# Substitutions in a minibinder against a bacterial SMI1/KNR4 family protein

The target is a bacterial SMI1/KNR4 family protein.

Target sequence: MDILTRYLEAYESVIRGPVDAEVADAILTRHGVSNGSYRSWLLASGGGPIGPDWYDGVEELQQSQEKFKEEKWNVAGFVIGWDGAGNPIVLSNGGKILIEDHNFGGIHELAESFDELLAANIR

Starting minibinder: GELEEIIRRLNEVPERIREDYRRRRAEETGEDVSPIVFEPVIDPSAMDPAEALRLIARLQKAEPGSEEWKEAAKELAELGVFFKPDFPPSQ

In silico complex, binder last:
């Protein structure tokens, strides 16, 4: 069974719901994002939780990039969400999902890919 | 009831996170930065109110971003309790 379908069934009650591909693609193209599995998730979910952390929908992505830039984080990539302590979660150019932890320092890998991020948080 | 108490206590969590966030970011950047604001979100489908209240108490006592904090946040997510970032308008 498709990982995205399993995620959508598990999180149905809390995600925002499908979004128009033109709206999502305008934002993703503006920021040079071409990750297919992330795009598919954004389109189908419209944003919401994956495990304990909240991931942006189209309404939040631009503001997250601006906030991320303003705050001068060391991690590089496209911000896709934030953990509950305010640490940015980033989609890297290589497809890994990273987080920068300002409490204990450093940049850490949450998942090797977006599909793995989904899979790890489906019960 | 218990749900009202959960909501009341959850609204206290974002303030503590905001205060910790501002302090830490100011220390690292040397600049005054706007804190991230969090809104609690509850999906009642898997809710266990007694367990949720216990976990919220653990979350409030833990250092934000610590292992104990992350563990409590993960368990709260399993009960349908989440913290959604909400950014103030940038003007």
């Amino acid at each position: 069974m498709d990982i995205l379908t399993r995620y959508l069934e598990a999180y149905e009650s809390v995600i925002r719901g499908p979004v128009d591909a033109e709206v999502a693609d305008a934002i993703l193209t503006r920021h040079g994002v071409s990750n297919g599995s992330y795009r598919s998730w954004l389109l189908a979910s419209g944003g919401g939780p994956i495990g304990p952390d909240w991931y942006d929908g189209v309404e939040e992505l631009q503001q997250s990039q601006e906030k991320f830039k303003e705050e001068k984080w060391n991690v590089a990539g496209f911000v896709i969400g934030w953990d509950g302590a305010g640490n940015p979660i980033v989609l890297s150019n290589g497809g890994k999902i990273l987080i920068e932890d300002h409490n204990f320092g450093g940049i850490h890998e949450l998942a090797e890919s977006f599909d793995e991020l989904l899979a790890a948080n489906i019960r | 009831g218990e749900l009202e108490e959960i909501i009341r206590r959850l609204n206290e969590v974002p303030e503590r996170i905001r205060e910790d966030y501002r302090r830490r970011r100011a220390e690292e950047t040397g600049e005054d930065v706007s804190p991230i604001v969090f809104e609690p979100v509850i999906d009642p489908s898997a809710m266990d109110p007694a367990e949720a209240l216990r976990l919220i108490a653990r979350l409030q006592k833990a250092e934000p971003g610590s292992e104990e904090w992350k563990e409590a946040a993960k368990e709260l997510a399993e009960l349908g309790v989440f913290f959604k970032p909400d950014f103030p308008p940038s003007q």

All structures here are models, and the effects on binding are computed estimates untested by experiment.

## 1. R25N/E31D

Binder R25, in helix 1, hydrogen-bonds to the target's E71 backbone and lies against its W73 and H102. In the binder's loops and strands, E31 pairs with target K72, and P85 rests on target W54 and W82.

In the models, R25N/E31D/P85V appears to impair binding, so the starting design stays. N25 only grazes E71, D31 loses the salt bridge, and V85 keeps only W82. The shorter side chains at 25 and 31 probably lack reach, though the blame cannot be apportioned.

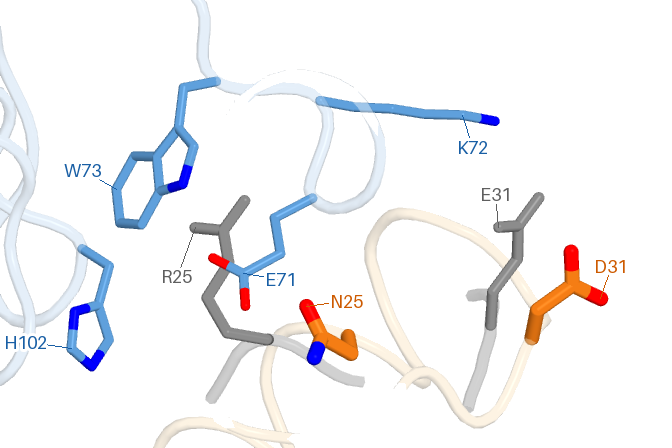
R25N and E31D near target E71, K72, W73 and H102, with old side chains gray, new ones orange and target residues blue. Throughout, dashed lines are the polar contacts of just the one model drawn; the text follows the consensus of the predictions, so the two can differ.

## 2. D20N

Binder D20, in helix 1, just brushes target N103. The D20N binder is expected to bind about as avidly as the starting design, which is retained. The new amide hydrogen-bonds to N103, but binder W69 loses touch with target A85. An added hydrogen bond may bring little when water could satisfy the same groups.

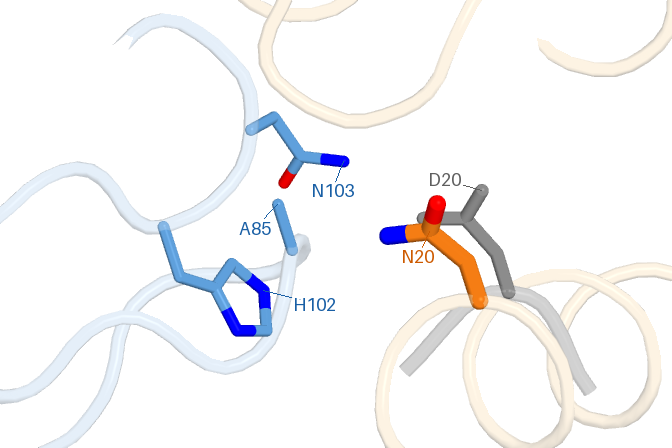
D20N beside target A85, H102 and N103.

## 3. A73M

Binder A73, in helix 3, makes glancing contact with target P52. In our computational screen, A73M is predicted to strengthen binding, and this becomes the best design so far. The methionine reaches target G84. Glycine leaves its backbone exposed, and a flexible nonpolar side chain plausibly covers surface that alanine cannot.

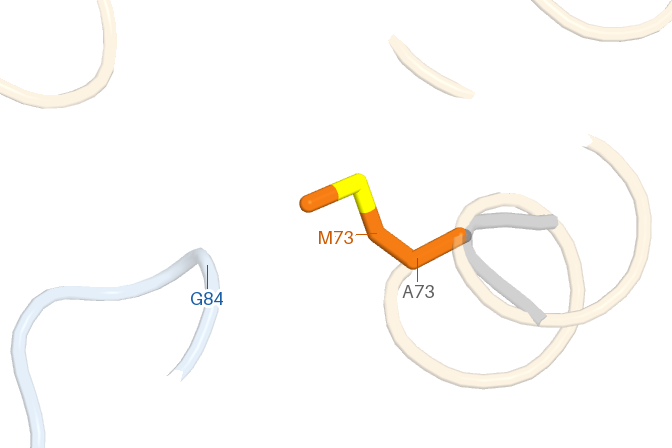
A73M beside target G84.

## 4. V41T

Binder V41, in strand 1, sits against target W54. V41T appears to impair predicted binding severely and is dropped. Threonine hardly touches the ring, and the salt bridge from binder K84 to target E60 disappears. Because the two side chains have nearly the same shape, the likely problem is a hydroxyl where the tryptophan favors a methyl.

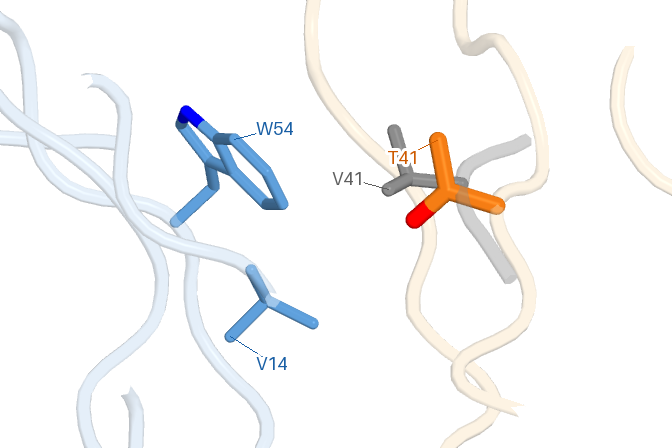
V41T with target V14 and W54.

## 5. V33L/K84R

Binder V33, in a loop, touches target E71. Binder K84, in strand 2, lies along target W54 and pairs with E60, despite the nearby positive charge of target R16.

The V33L/K84R binder should, by prediction, bind less avidly than the best design so far, and is set aside. L33 still touches E71, while R84 keeps W54 and the proximity to R16 but loses E60. That salt bridge may depend on lysine's geometry as well as its charge, although V33L could also contribute.

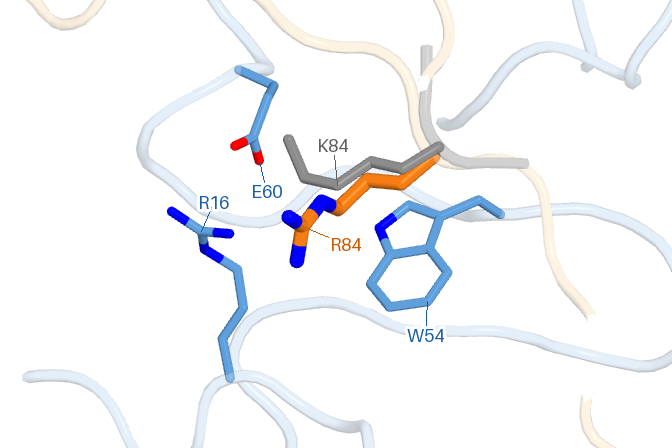
K84R among target R16, W54 and E60.

## 6. D43E/K84L

Binder D43, in a loop, hydrogen-bonds to target S13 and touches V14, while binder K84 spans target W54 and E60. D43E/K84L is predicted to weaken binding greatly and is not kept.

E43 preserves both contacts. L84 stays on W54 and removes the like-charge pairing with R16, but cannot make a salt bridge. Losing E60 is again a plausible cost, though neither substitution is isolated.

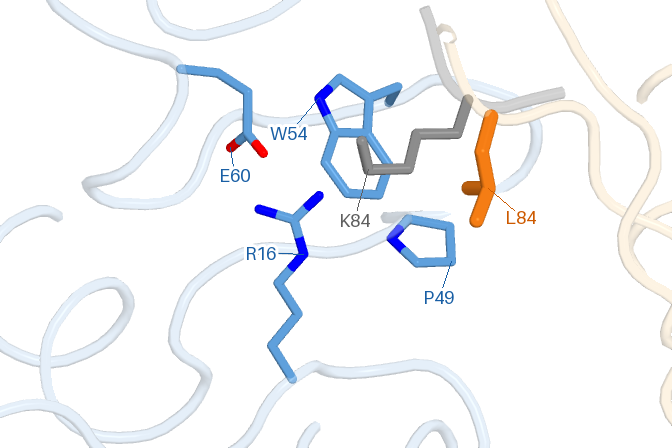
K84L among target R16, P49, W54 and E60.

## 7. E28N

Binder E28, in helix 1, has no persistent contact with the target. E28N appears to have essentially no effect on modeled binding, so the A73M design stands. N28 skims target H102, and binder T29 loses contact with target E71. Position 28 is probably too peripheral for this exchange to matter.

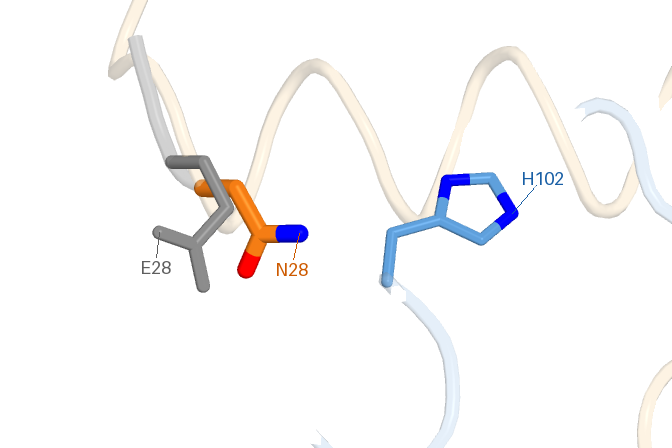
E28N near target H102.

## 8. P64V/K74R

Binder P64, in a loop, makes a backbone hydrogen bond to target N103, and binder K74, in helix 3, grazes target P52. The P64V/K74R binder is expected to bind more avidly and becomes the best design so far.

V64 retains the hydrogen bond and adds contact with target A85, while R74 settles against P52. Binder W69 also gains a hydrogen bond to the target's G84 backbone. Both new side chains seem to improve the fit, and their contributions cannot be separated.

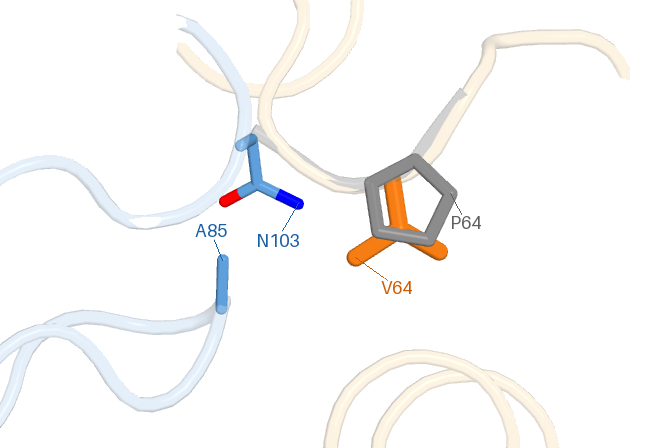
P64V beside target A85 and N103.

## 9. P35E/P85R

Binder P35, in a loop, lightly touches target K67, and binder P85, in strand 2, rests against target W54 and W82. Our screen predicts that P35E/P85R weakens binding drastically, and it is discarded.

The variant cannot be placed reliably on the target, so its contacts are unknown. A long, charged arginine may fit poorly against the tryptophans, and replacing both prolines may loosen the backbone.

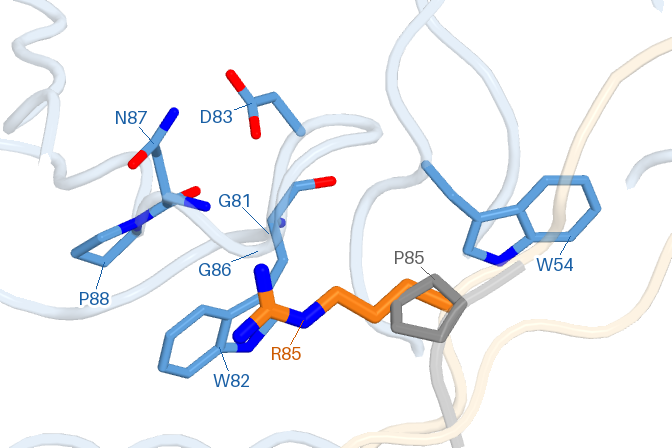
P85R laid onto the earlier design's pose, with target W54, W82, D83 and G86 among the residues drawn.

## 10. K84W

Binder K84 still contacts target W54 and E60, close to R16. In the models, K84W appears to impair binding severely, and lysine stays.

The new ring touches W54, but the E60 salt bridge is gone and binder V41 loses its own contact with W54. Bulk may add to the penalty. Arginine, leucine and tryptophan all keep W54 and lose E60, which suggests that lysine's pairing is worth the nearby R16.

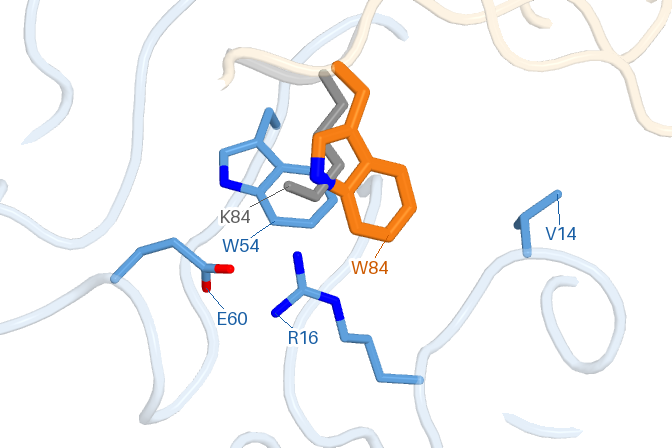
K84W among target V14, R16, W54 and E60.

## 11. F38T

Binder F38, in strand 1, covers target D83, G84 and G86. The F38T binder is expected to bind less avidly than the best design so far and is not adopted.

T38 makes no lasting target contact. The binder also loses W69's hydrogen bond to target G84 and K84's salt bridge to target E60. Threonine is probably too short to cover this glycine-rich stretch.

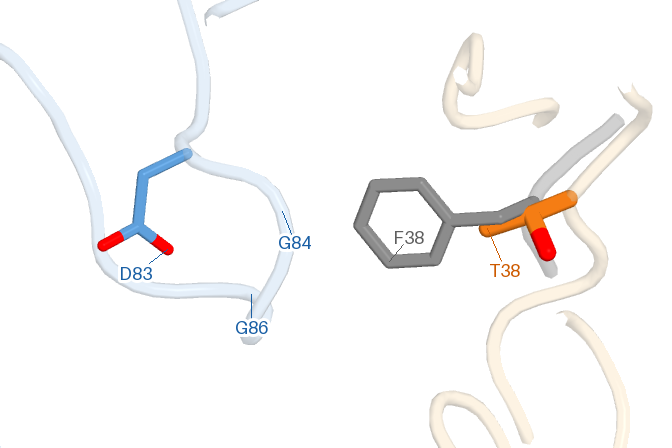
F38T opposite target D83, G84 and G86.

## 12. Y21Q/S34Y/D43N

Binder Y21, in helix 1, touches target K67, G86 and H102 and hydrogen-bonds to E71. In the binder's loops, S34 bonds to target K67 through both backbone and side chain, and D43 engages target S13, V14 and R123.

Y21Q/S34Y/D43N is predicted to weaken binding and is dropped. Q21 only brushes target A85, Y34 keeps just the backbone bond, and neutral N43 holds S13 and V14 but loses the R123 salt bridge. The tyrosine's broad footprint is the most conspicuous loss, but any of these changes could matter.

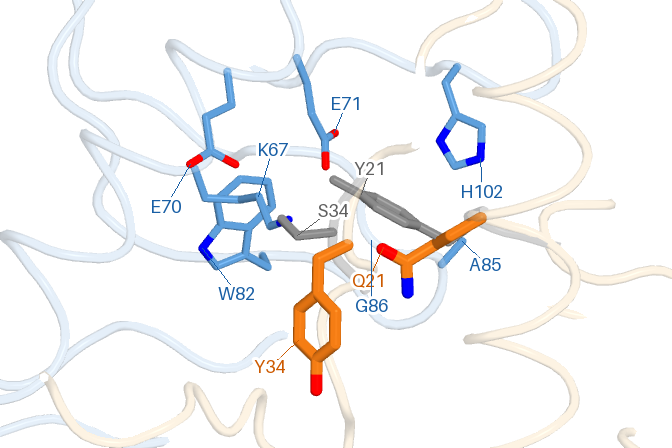
Y21Q and S34Y with target residues including K67, E71, A85, G86 and H102.

## 13. R25L

Binder R25 now makes a salt bridge to target E71, alongside its hydrogen bond to that residue's backbone and its contacts with W73 and H102. R25L appears to impair computed binding, so arginine is retained.

Leucine merely touches E71, and binder F38 slips off target D83 and G84. Together with the earlier asparagine, this suggests that the site rewards arginine's combination of length, charge and hydrogen-bond donors.

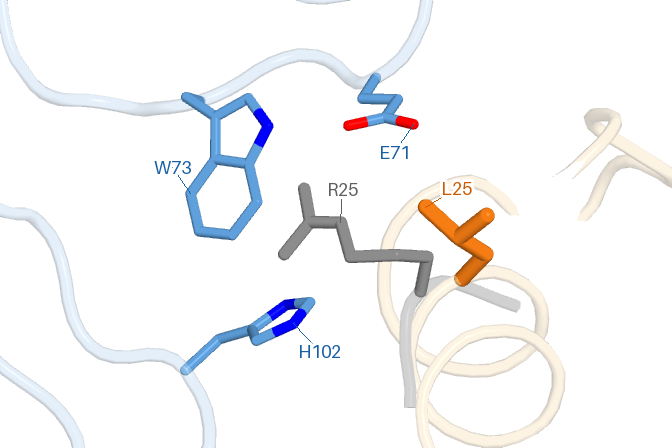
R25L near target E71, W73 and H102.

## 14. A77L

Binder A77, in helix 3, lies against target P52. The A77L binder is expected to bind far less avidly than the best design so far, and alanine stays.

Leucine reaches target Y11, V14, P49 and G51, yet binder F38 loses target D83 and G84, and binder Y21 loses target K67. The larger side chain probably acts as a wedge, gaining local contact while shifting the rest of the interface.

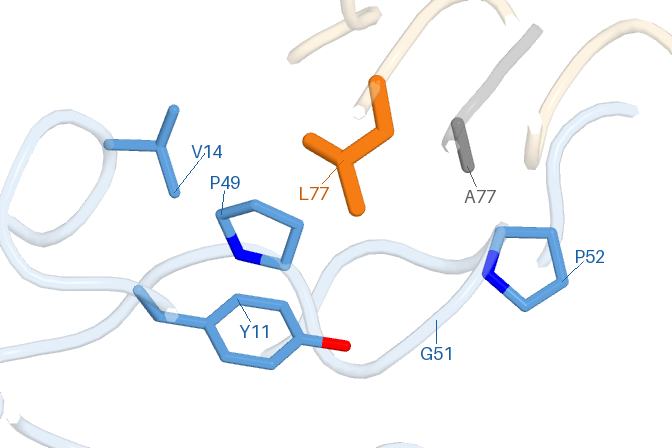
A77L among target Y11, V14, P49, G51 and P52.

## 15. F38Y

Binder F38 lies over target D83, G84 and G86. In our screen, F38Y is predicted to strengthen binding, making this the best design so far.

The ring stays against D83 and G84, and Y38 now hydrogen-bonds to the backbone of D83 and G86. Tyrosine seems to preserve the coverage that threonine lost while placing a hydroxyl within reach of exposed backbone groups.

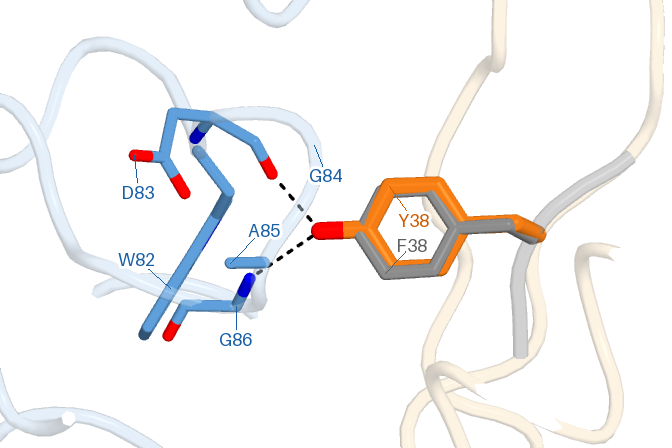
F38Y along the target segment from W82 to G86.

## 16. R18K/D20N/R24K

These positions are all in binder helix 1. R18 has no stable target contact, D20 now hydrogen-bonds to target N103, and R24 lies against target H102 and N103, bonding to the latter's backbone.

R18K/D20N/R24K appears to improve predicted binding and is carried forward. K18 remains out of contact, N20 keeps the bond to N103, and K24 keeps the packing without the backbone bond. Binder I17 gains contact with target G84, while binder V64 loses its bond to N103. These contacts do not explain the gain, and D20N alone was neutral in an earlier background.

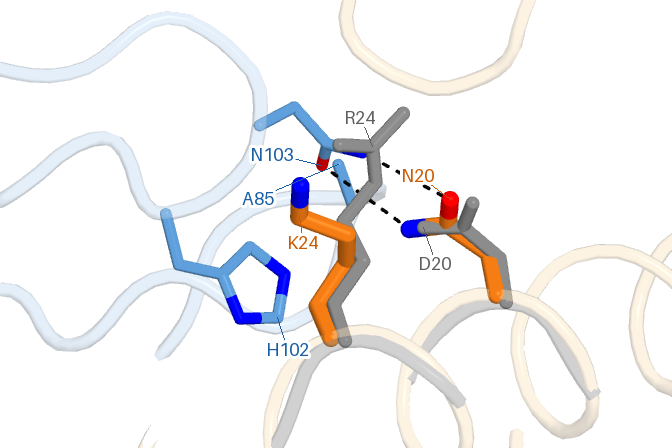
R24K and D20N beside target A85, H102 and N103.

## 17. E28N/M47T/R58I

Binder E28 grazes target K72, while M47, in a binder loop, and R58, in helix 2, make no consistent target contact. The E28N/M47T/R58I binder is expected to bind less avidly and is not kept.

N28 brushes target H102, and T47 and I58 stay off the interface. Elsewhere, binder R25 loses target H102, and binder S34 and W69 each lose a hydrogen bond. Since E28N was neutral earlier, an indirect effect of the other substitutions on the binder's shape is possible but unproven.

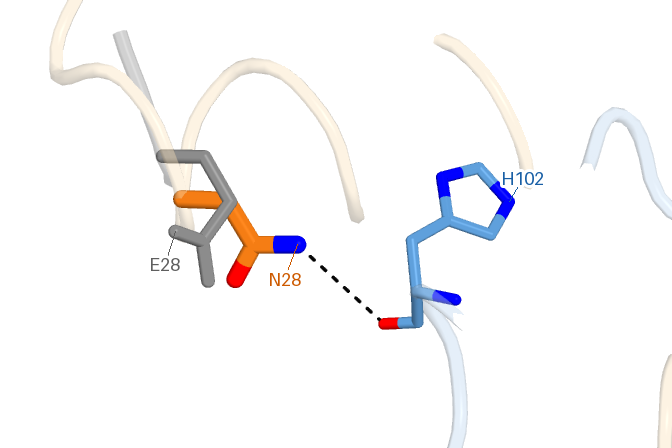
E28N near target H102.

## The final design and what the target favors

The best design overall is variant 16, carrying R18K/D20N/R24K/F38Y/P64V/A73M/K74R. It is predicted to bind far better than the starting design, with a confidently modeled interface.

Final sequence: GELEEIIRRLNEVPERIKENYRRKRAEETGEDVSPIVYEPVIDPSAMDPAEALRLIARLQKAEVGSEEWKEAMRELAELGVFFKPDFPPSQ

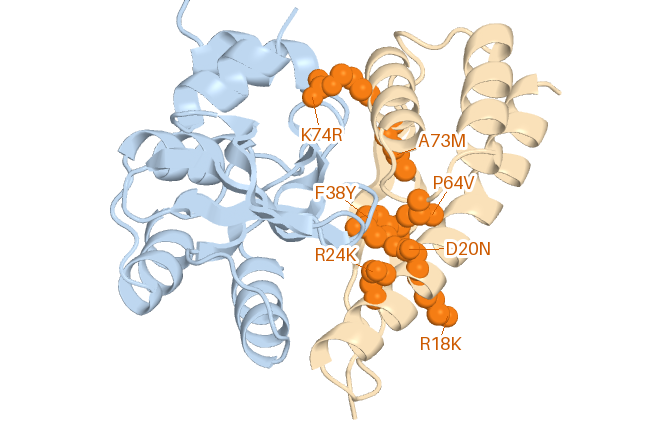
The final complex, with the target pale blue, the binder pale orange and side chains that differ from the start as orange spheres.

Around target W54 and W82, the predictions favor compact nonpolar side chains, represented by binder V41 and P85. Binder F82 and F87 add aromatic contacts there, though neither was varied. Lysine is preferred at binder position 84, where it both lies along W54 and pairs with target E60.

Over the target's D83–G86 segment, the models favor a ring with a hydroxyl at binder position 38 and methionine over alanine at 73. Binder V64 and R74, supported only as a pair, meet target A85 and P52. Near target E71 and H102, the preference is for a long, positive side chain at binder position 25 and probably tyrosine at 21.

The predictions argue against a polar group at binder position 41, shorter side chains at 25 or 38, replacing K84, and added bulk at 77. They favor added contact where it leaves the rest of the interface seated.